# Side-chain swaps in a minibinder against a BFD-like [2Fe-2S] protein

The target is a BFD-like [2Fe-2S] binding domain-containing protein from Parafannyhessea umbonata, or possibly one domain of it. Its site combines hydrophobic and charged helical surfaces with an N-terminal loop.

Target sequence: MKMTKTFCNCRDVTYADIMAAMRAGATTAEEVSAATGAGTGCGRCREALDFVVRDFLEELGAEKDGSLPL

Starting minibinder, 87 residues: SNHNGLYSDETLNFMLWGLIAWLRIFRAEVAAYRGDRRAIRAIMREIREIIRDLRKLLGQAPPHLRRSFRQAIRFGQRVLRRARAAQ

Co-folded model of the target and the binder:
């Protein structure tokens, strides 16, 4: 399935690209950005990157009991 | 069969969080650009695209992620309503 909203349209960085960088050892937004180019095109993409790297890694995504950051 | 096509559960969960991150960004932009009809219309298009993506992912999501996708869709719908009111 092709998503209409990639992670970073400005640099054509997909969610899979971000996951691959993290599997390879990137643990900070800066490291993910260096590996993928995400967050280097516009401020919106950087803000999104900071959110997912910080909150996803710290909160283990699925383990927050119904506590989506809404 | 429990084949969810293109994406593993880990990837689906990461996509969920990424789309939520974008909805939070657009919620803040709706507040920042209140009354700017051109900006708000562009933001609404982005929100609708995210809701569409969430619905597609929900259709292929494993049972343990479906509630989270539904919650994200409801969140997107609330942000869209807020954007309409901000036009």
């Amino acid at each position: 399935m092709k998503m209409t909203k990639t992670f970073c349209n400005c640099r054509d960085v997909t969610y899979a690209d971000i996951m691959a960088a993290m599997r390879a050892g990137a643990t900070t937004a800066e490291e993910v950005s260096a590996a993928t180019g995400a967050g280097t095109g516009c401020g919106r993409c950087r803000e999104a990157l900071d959110f997912v790297v910080r909150d996803f890694l710290e909160e283990l995504g699925a383990e927050k009991d119904g506590s989506l950051p809404l | 069969s429990n084949h969810n096509g293109l994406y593993s559960d880990e990837t689906l969960n990461f996509m969920l969080w990424g789309l939520i991150a974008w909805l939070r960004i657009f919620r803040a932009e709706v507040a920042a650009y209140r009354g700017d009809r051109r900006a708000i219309r562009a933001i609404m298009r982005e929100i609708r695209e995210i809701i569409r993506d969430l619905r597609k992912l929900l259709g292929q999501a494993p049972p343990h992620l479906r509630r989270s996708f539904r919650q994200a869709i409801r969140f997107g719908q609330r942000v869209l309503r807020r954007a309409r009111a901000a036009q």

The binder's first helix lies against target helices bearing Y15, M19, R44, A48, F51 and F56. Its second helix meets the target's N-terminal loop, and its third meets the C-terminal tail. All structures and binding effects here are computed rather than measured, and may be mistaken. Each variant is built on the working design, the best one so far.

1. Predicted binding after N13L is worse than that of the starting design. N13, in the binder's first helix, only grazes target F56 and A62. Leucine replaces its polar amide with hydrocarbon, but the variant has no reliable pose, so contacts cannot explain the loss.

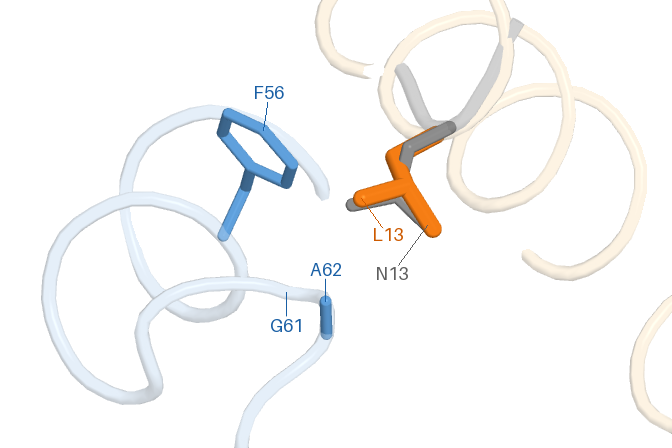
N13L overlaid on the earlier pose, with the old side chain gray, the new one orange, and target F56, G61 and A62 blue. The close-ups each come from a single predicted structure, whose polar contacts are dashed; the description keeps to bonds found in a majority of the models.

2. Y7E is predicted to be unfavorable for binding. Y7, in the binder's opening loop, rests against target M1 and hydrogen-bonds to its backbone. The variant cannot be placed with confidence, but a charged glutamate is plausibly a poorer partner for methionine than an aromatic ring.

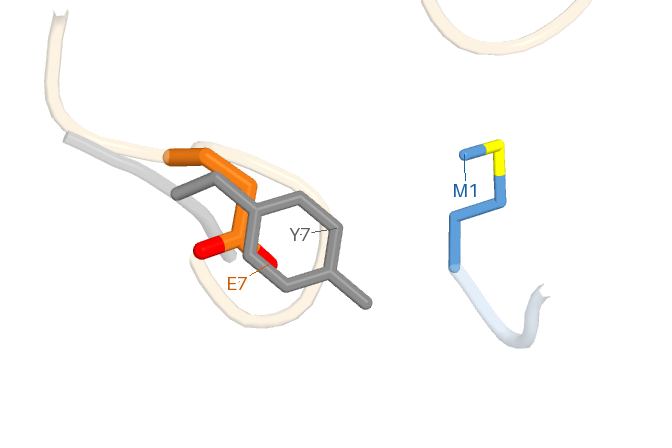
Y7E overlaid on the earlier pose, beside target M1.

3. With Q71E, modelled affinity is greatly diminished. Q71, in the binder's third helix, lies against target L68. Glutamate has nearly the same shape, which suggests that negative charge is unwelcome beside this leucine-bearing tail, though no dependable pose confirms it.

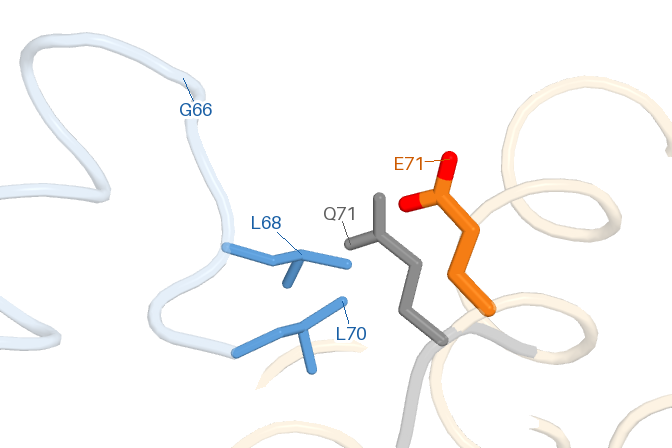
Q71E with target G66, L68 and L70.

4. The binder is modified through Q60W, and its predicted affinity falls. Q60, in its second helix, just brushes target M1. A bulky indole may be hard to accommodate at this edge, but the new contacts are uncertain.

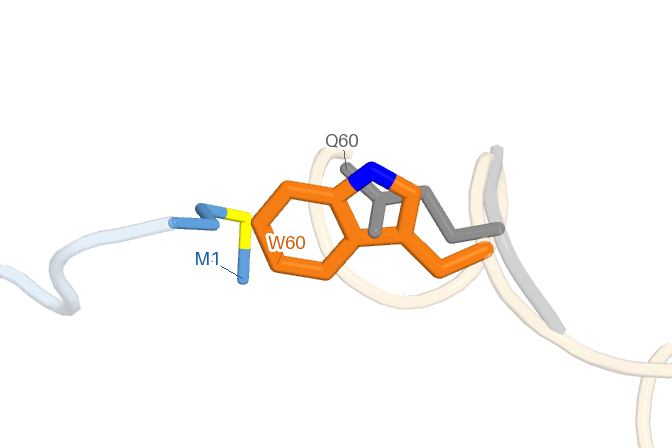
Q60W overlaid on the earlier pose, beside target M1.

5. Computed binding after E10N+I20T is far worse than that of the working design, still the starting sequence. In the binder's first helix, E10 touches target M19 and forms a salt bridge with R23, while binder I20 nestles against target L68, P69 and L70. The swaps remove a charge and shrink a hydrophobic surface, and no trustworthy pose results. Either or both could be responsible.

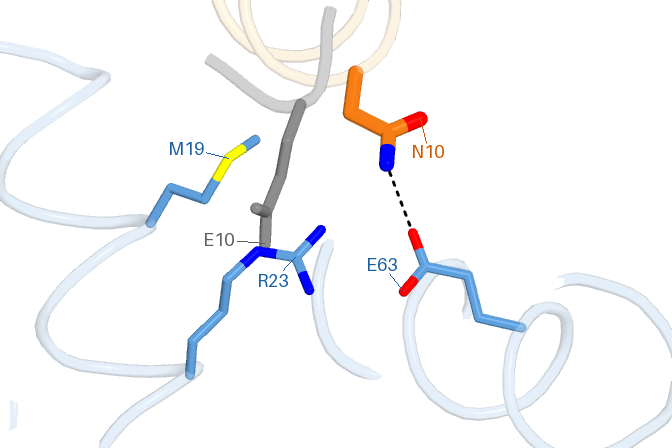
E10N with target M19, R23 and E63.

6. T11E+W17H is favorable for predicted binding and becomes the working design. Both swaps lie in the first helix. T11 scarcely reaches target M19 and R23, whereas E11 settles against M19. W17 spreads over target F51, D55, E59, G61 and P69, whereas the smaller H17 touches D55 and hydrogen-bonds to E59. Elsewhere, binder F14 loses target M22, binder F26 loses target R44, and binder R24 nears the like-charged target R54. Histidine may suit the acidic patch, and glutamate the nearby target R23, but neither swap can be credited alone.

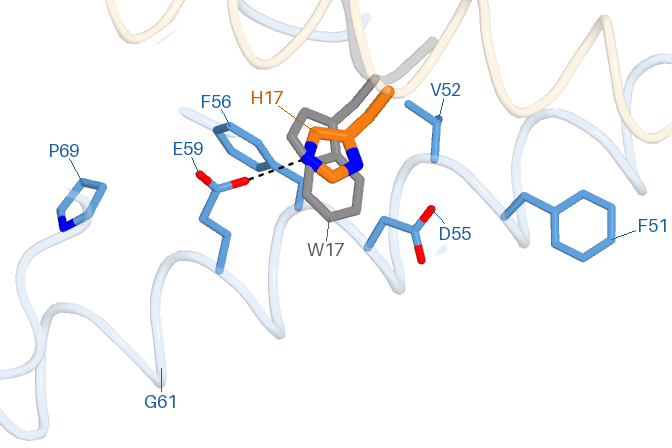
W17H with target F51, D55, F56, E59 and P69.

7. With I25V, predicted affinity is greatly improved, and the swap is carried forward. I25, in the first helix, contacts target E47, A48 and F51, and valine keeps these while adding R44. Binder A21 also gains target A48 and V52, although binder Y7 lets go of target M1 and binder M15 of target Y15. The shorter side chain may let the helix sit closer.

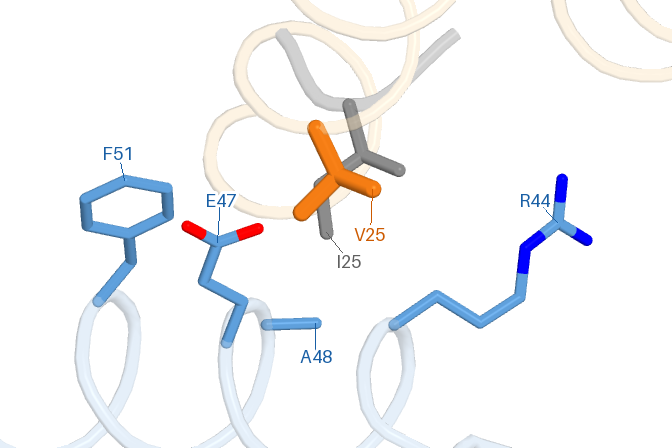
I25V with target R44, E47, A48 and F51.

8. The updated binder is modified through N13L, and its computed affinity rises, so the swap is kept. N13 only skims target F56, E59 and E63. L13 lies against E59, and binder H17 recovers its contact and hydrogen bond with that residue. The same swap hurt in variant 1, so its value apparently depends on the intervening changes, perhaps W17H one helical turn away.

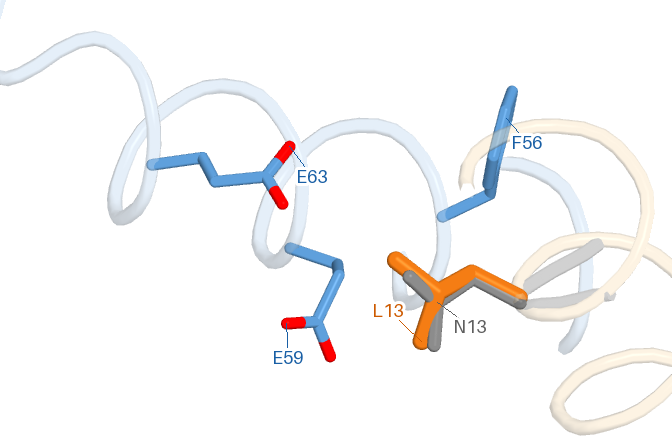
N13L with target F56, E59 and E63.

9. Predicted binding after F14L is on par with that of the working design, which keeps F14. This first-helix ring sits among target Y15, I18, M19, V52 and F56. Leucine retains all but V52, while binder L13 gains target F56 and binder M15 gains target Y15. The patch seems to need hydrophobic bulk more than aromaticity.

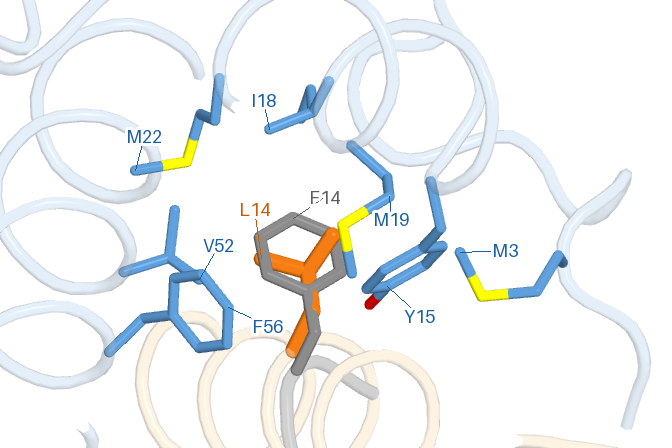
F14L with target Y15, I18, M19, V52 and F56.

10. G18D+W22E is predicted to be strongly unfavorable for binding. In the first helix, G18 lies at the fringe of target F7, Y15 and V52. Binder W22 contacts target F7, R44, C45 and A48 and hydrogen-bonds to the F7 backbone. No reliable pose emerges. Burying carboxylates here is probably costly, though the two effects cannot be separated.

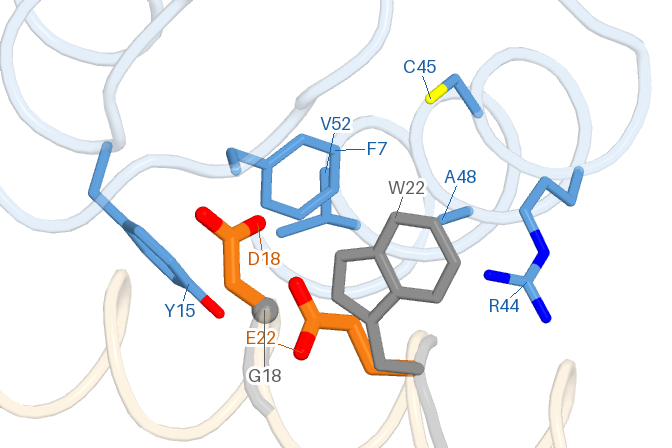
G18D+W22E overlaid on the earlier pose, with target F7, Y15, R44, C45, A48 and V52.

11. With W22D alone, expected affinity is sharply diminished, and the binder's placement is uncertain. Aspartate can neither cover the surface that tryptophan does nor donate its hydrogen bond to the backbone of target F7. Any attraction to target R44 seems insufficient to compensate.

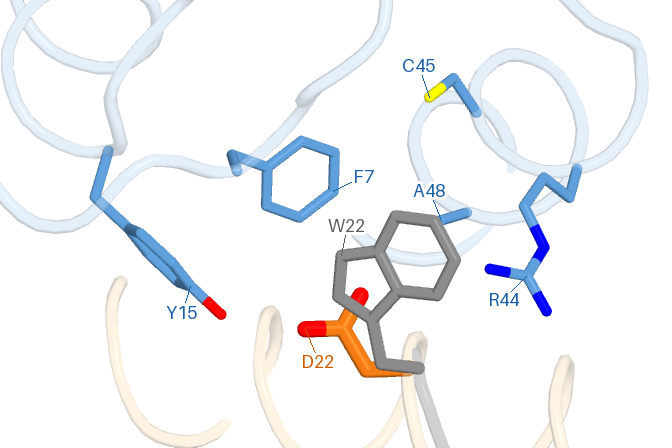
W22D overlaid on the earlier pose, with target F7, Y15, R44, C45 and A48.

12. The binder is modified through A21Q+W22D, and its predicted affinity falls steeply, without a dependable pose. Binder A21 fits against target A48, F51 and V52, where a longer, polar glutamine might crowd the interface. However, W22D causes a large loss by itself, so the effect of A21Q is unknown.

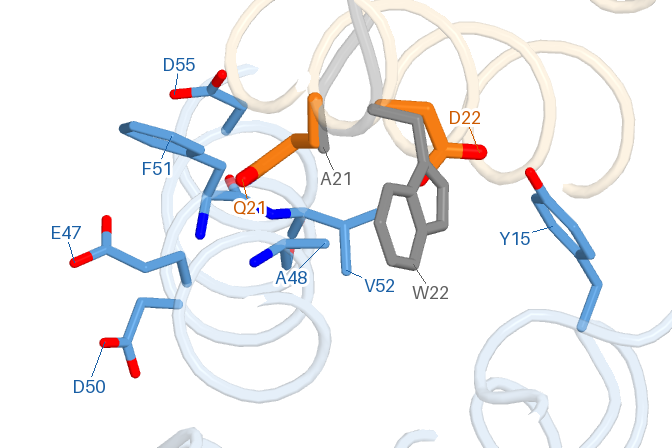
A21Q+W22D overlaid on the earlier pose, with target Y15, A48, F51 and V52.

13. Modelled binding after K56R is about the same as that of the working design, and K56 stays. At this second-helix position, both side chains are positive and hardly reach target M1, which probably explains the indifference.

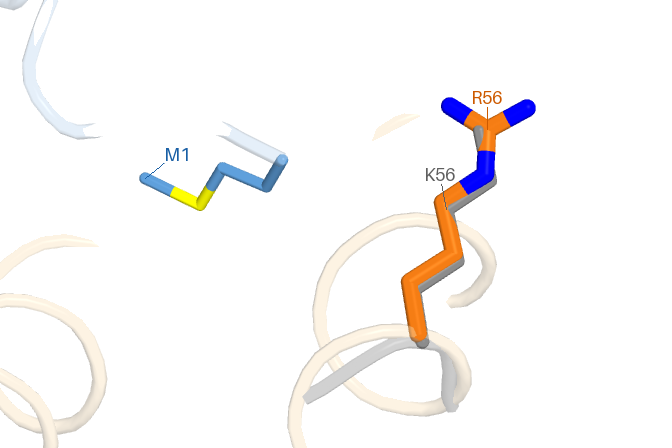
K56R beside target M1.

14. F14P is highly unfavorable for predicted binding. Proline still meets target Y15, M19 and F56 but loses I18 and V52. Other contacts shift: binder Y7 moves from target M3 to M1 and binder E11 leaves target M19, while binder L19 gains target M3 and binder E46 pairs with target K5. Unlike leucine, proline probably underfills the patch, and its lack of a backbone NH may disturb the helix.

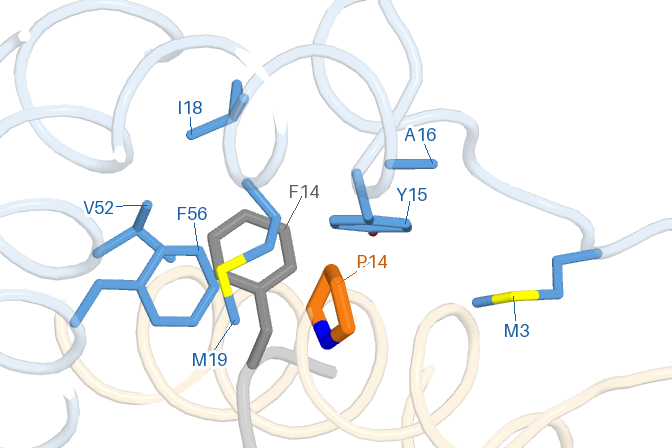
F14P with target Y15, I18, M19, V52 and F56.

15. With E11S, computed affinity is retained, and the working design is unchanged. By now binder E11 both touches target M19 and forms a salt bridge with R23. Serine offers just a hydrogen bond to R23, and binder V25 loses target R44. Neither that contact nor the salt bridge appears essential.

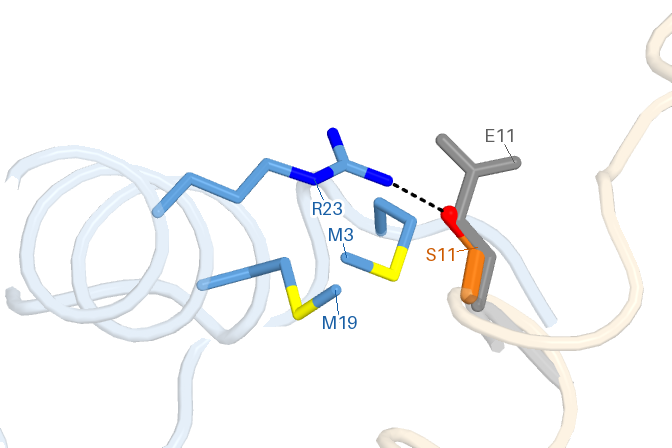
E11S with target M3, M19 and R23.

16. The binder is modified through L13M, and its predicted affinity holds steady, so L13 stays. Leucine contacts target E59, while the longer, flexible methionine also reaches F56 and E63. Wider contact does not necessarily make a better design.

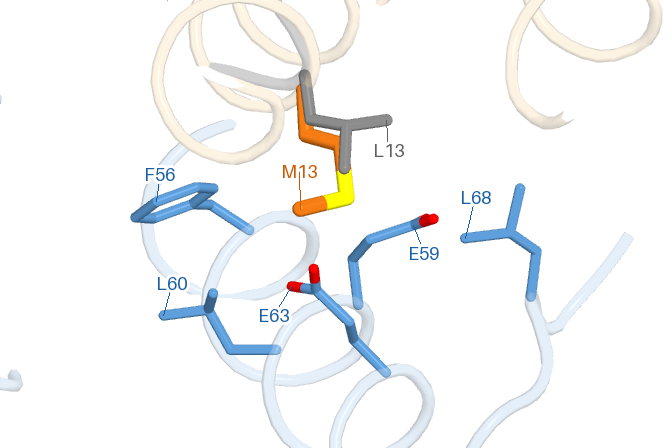
L13M with target F56, E59, L60, E63 and L68.

The best design overall is variant 8, which carries T11E+N13L+W17H+I25V. It has a confidently modelled interface and is predicted to bind far better than the start.

Final sequence: SNHNGLYSDEELLFMLHGLIAWLRVFRAEVAAYRGDRRAIRAIMREIREIIRDLRKLLGQAPPHLRRSFRQAIRFGQRVLRRARAAQ

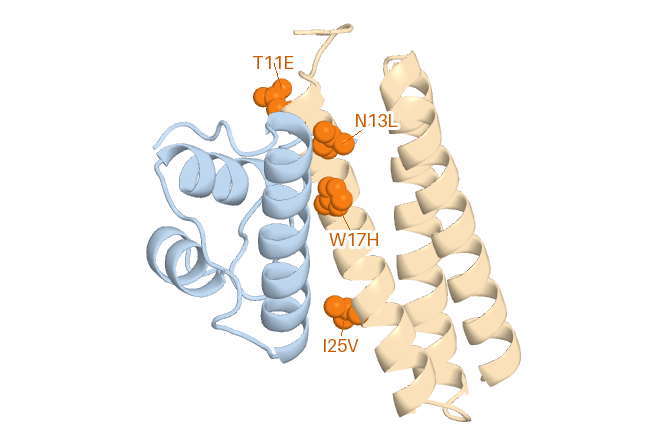
The whole final complex, with the target pale blue, the binder pale orange, and side chains that differ from the start as orange spheres.

Against this target, the predictions favor an interface carried by the binder's first helix. Position 22 suits tryptophan, with its broad surface and hydrogen bond to the backbone of target F7. Position 14 needs a sizeable hydrophobic residue, phenylalanine or leucine, for the patch around target Y15 and I18. Valine is preferred to isoleucine at position 25, beside the small binder A21, with both facing target A48 and F51.

Histidine at binder position 17, facing target D55 and E59, is favored in combination with glutamate or serine at 11, facing target R23. Leucine or methionine suits position 13 in the design carrying E11, H17 and V25, although leucine does not suit the starting design. The predictions argue against acidic residues at binder positions 7, 22 and 71, proline at 14, tryptophan at 60, and the pair E10N+I20T.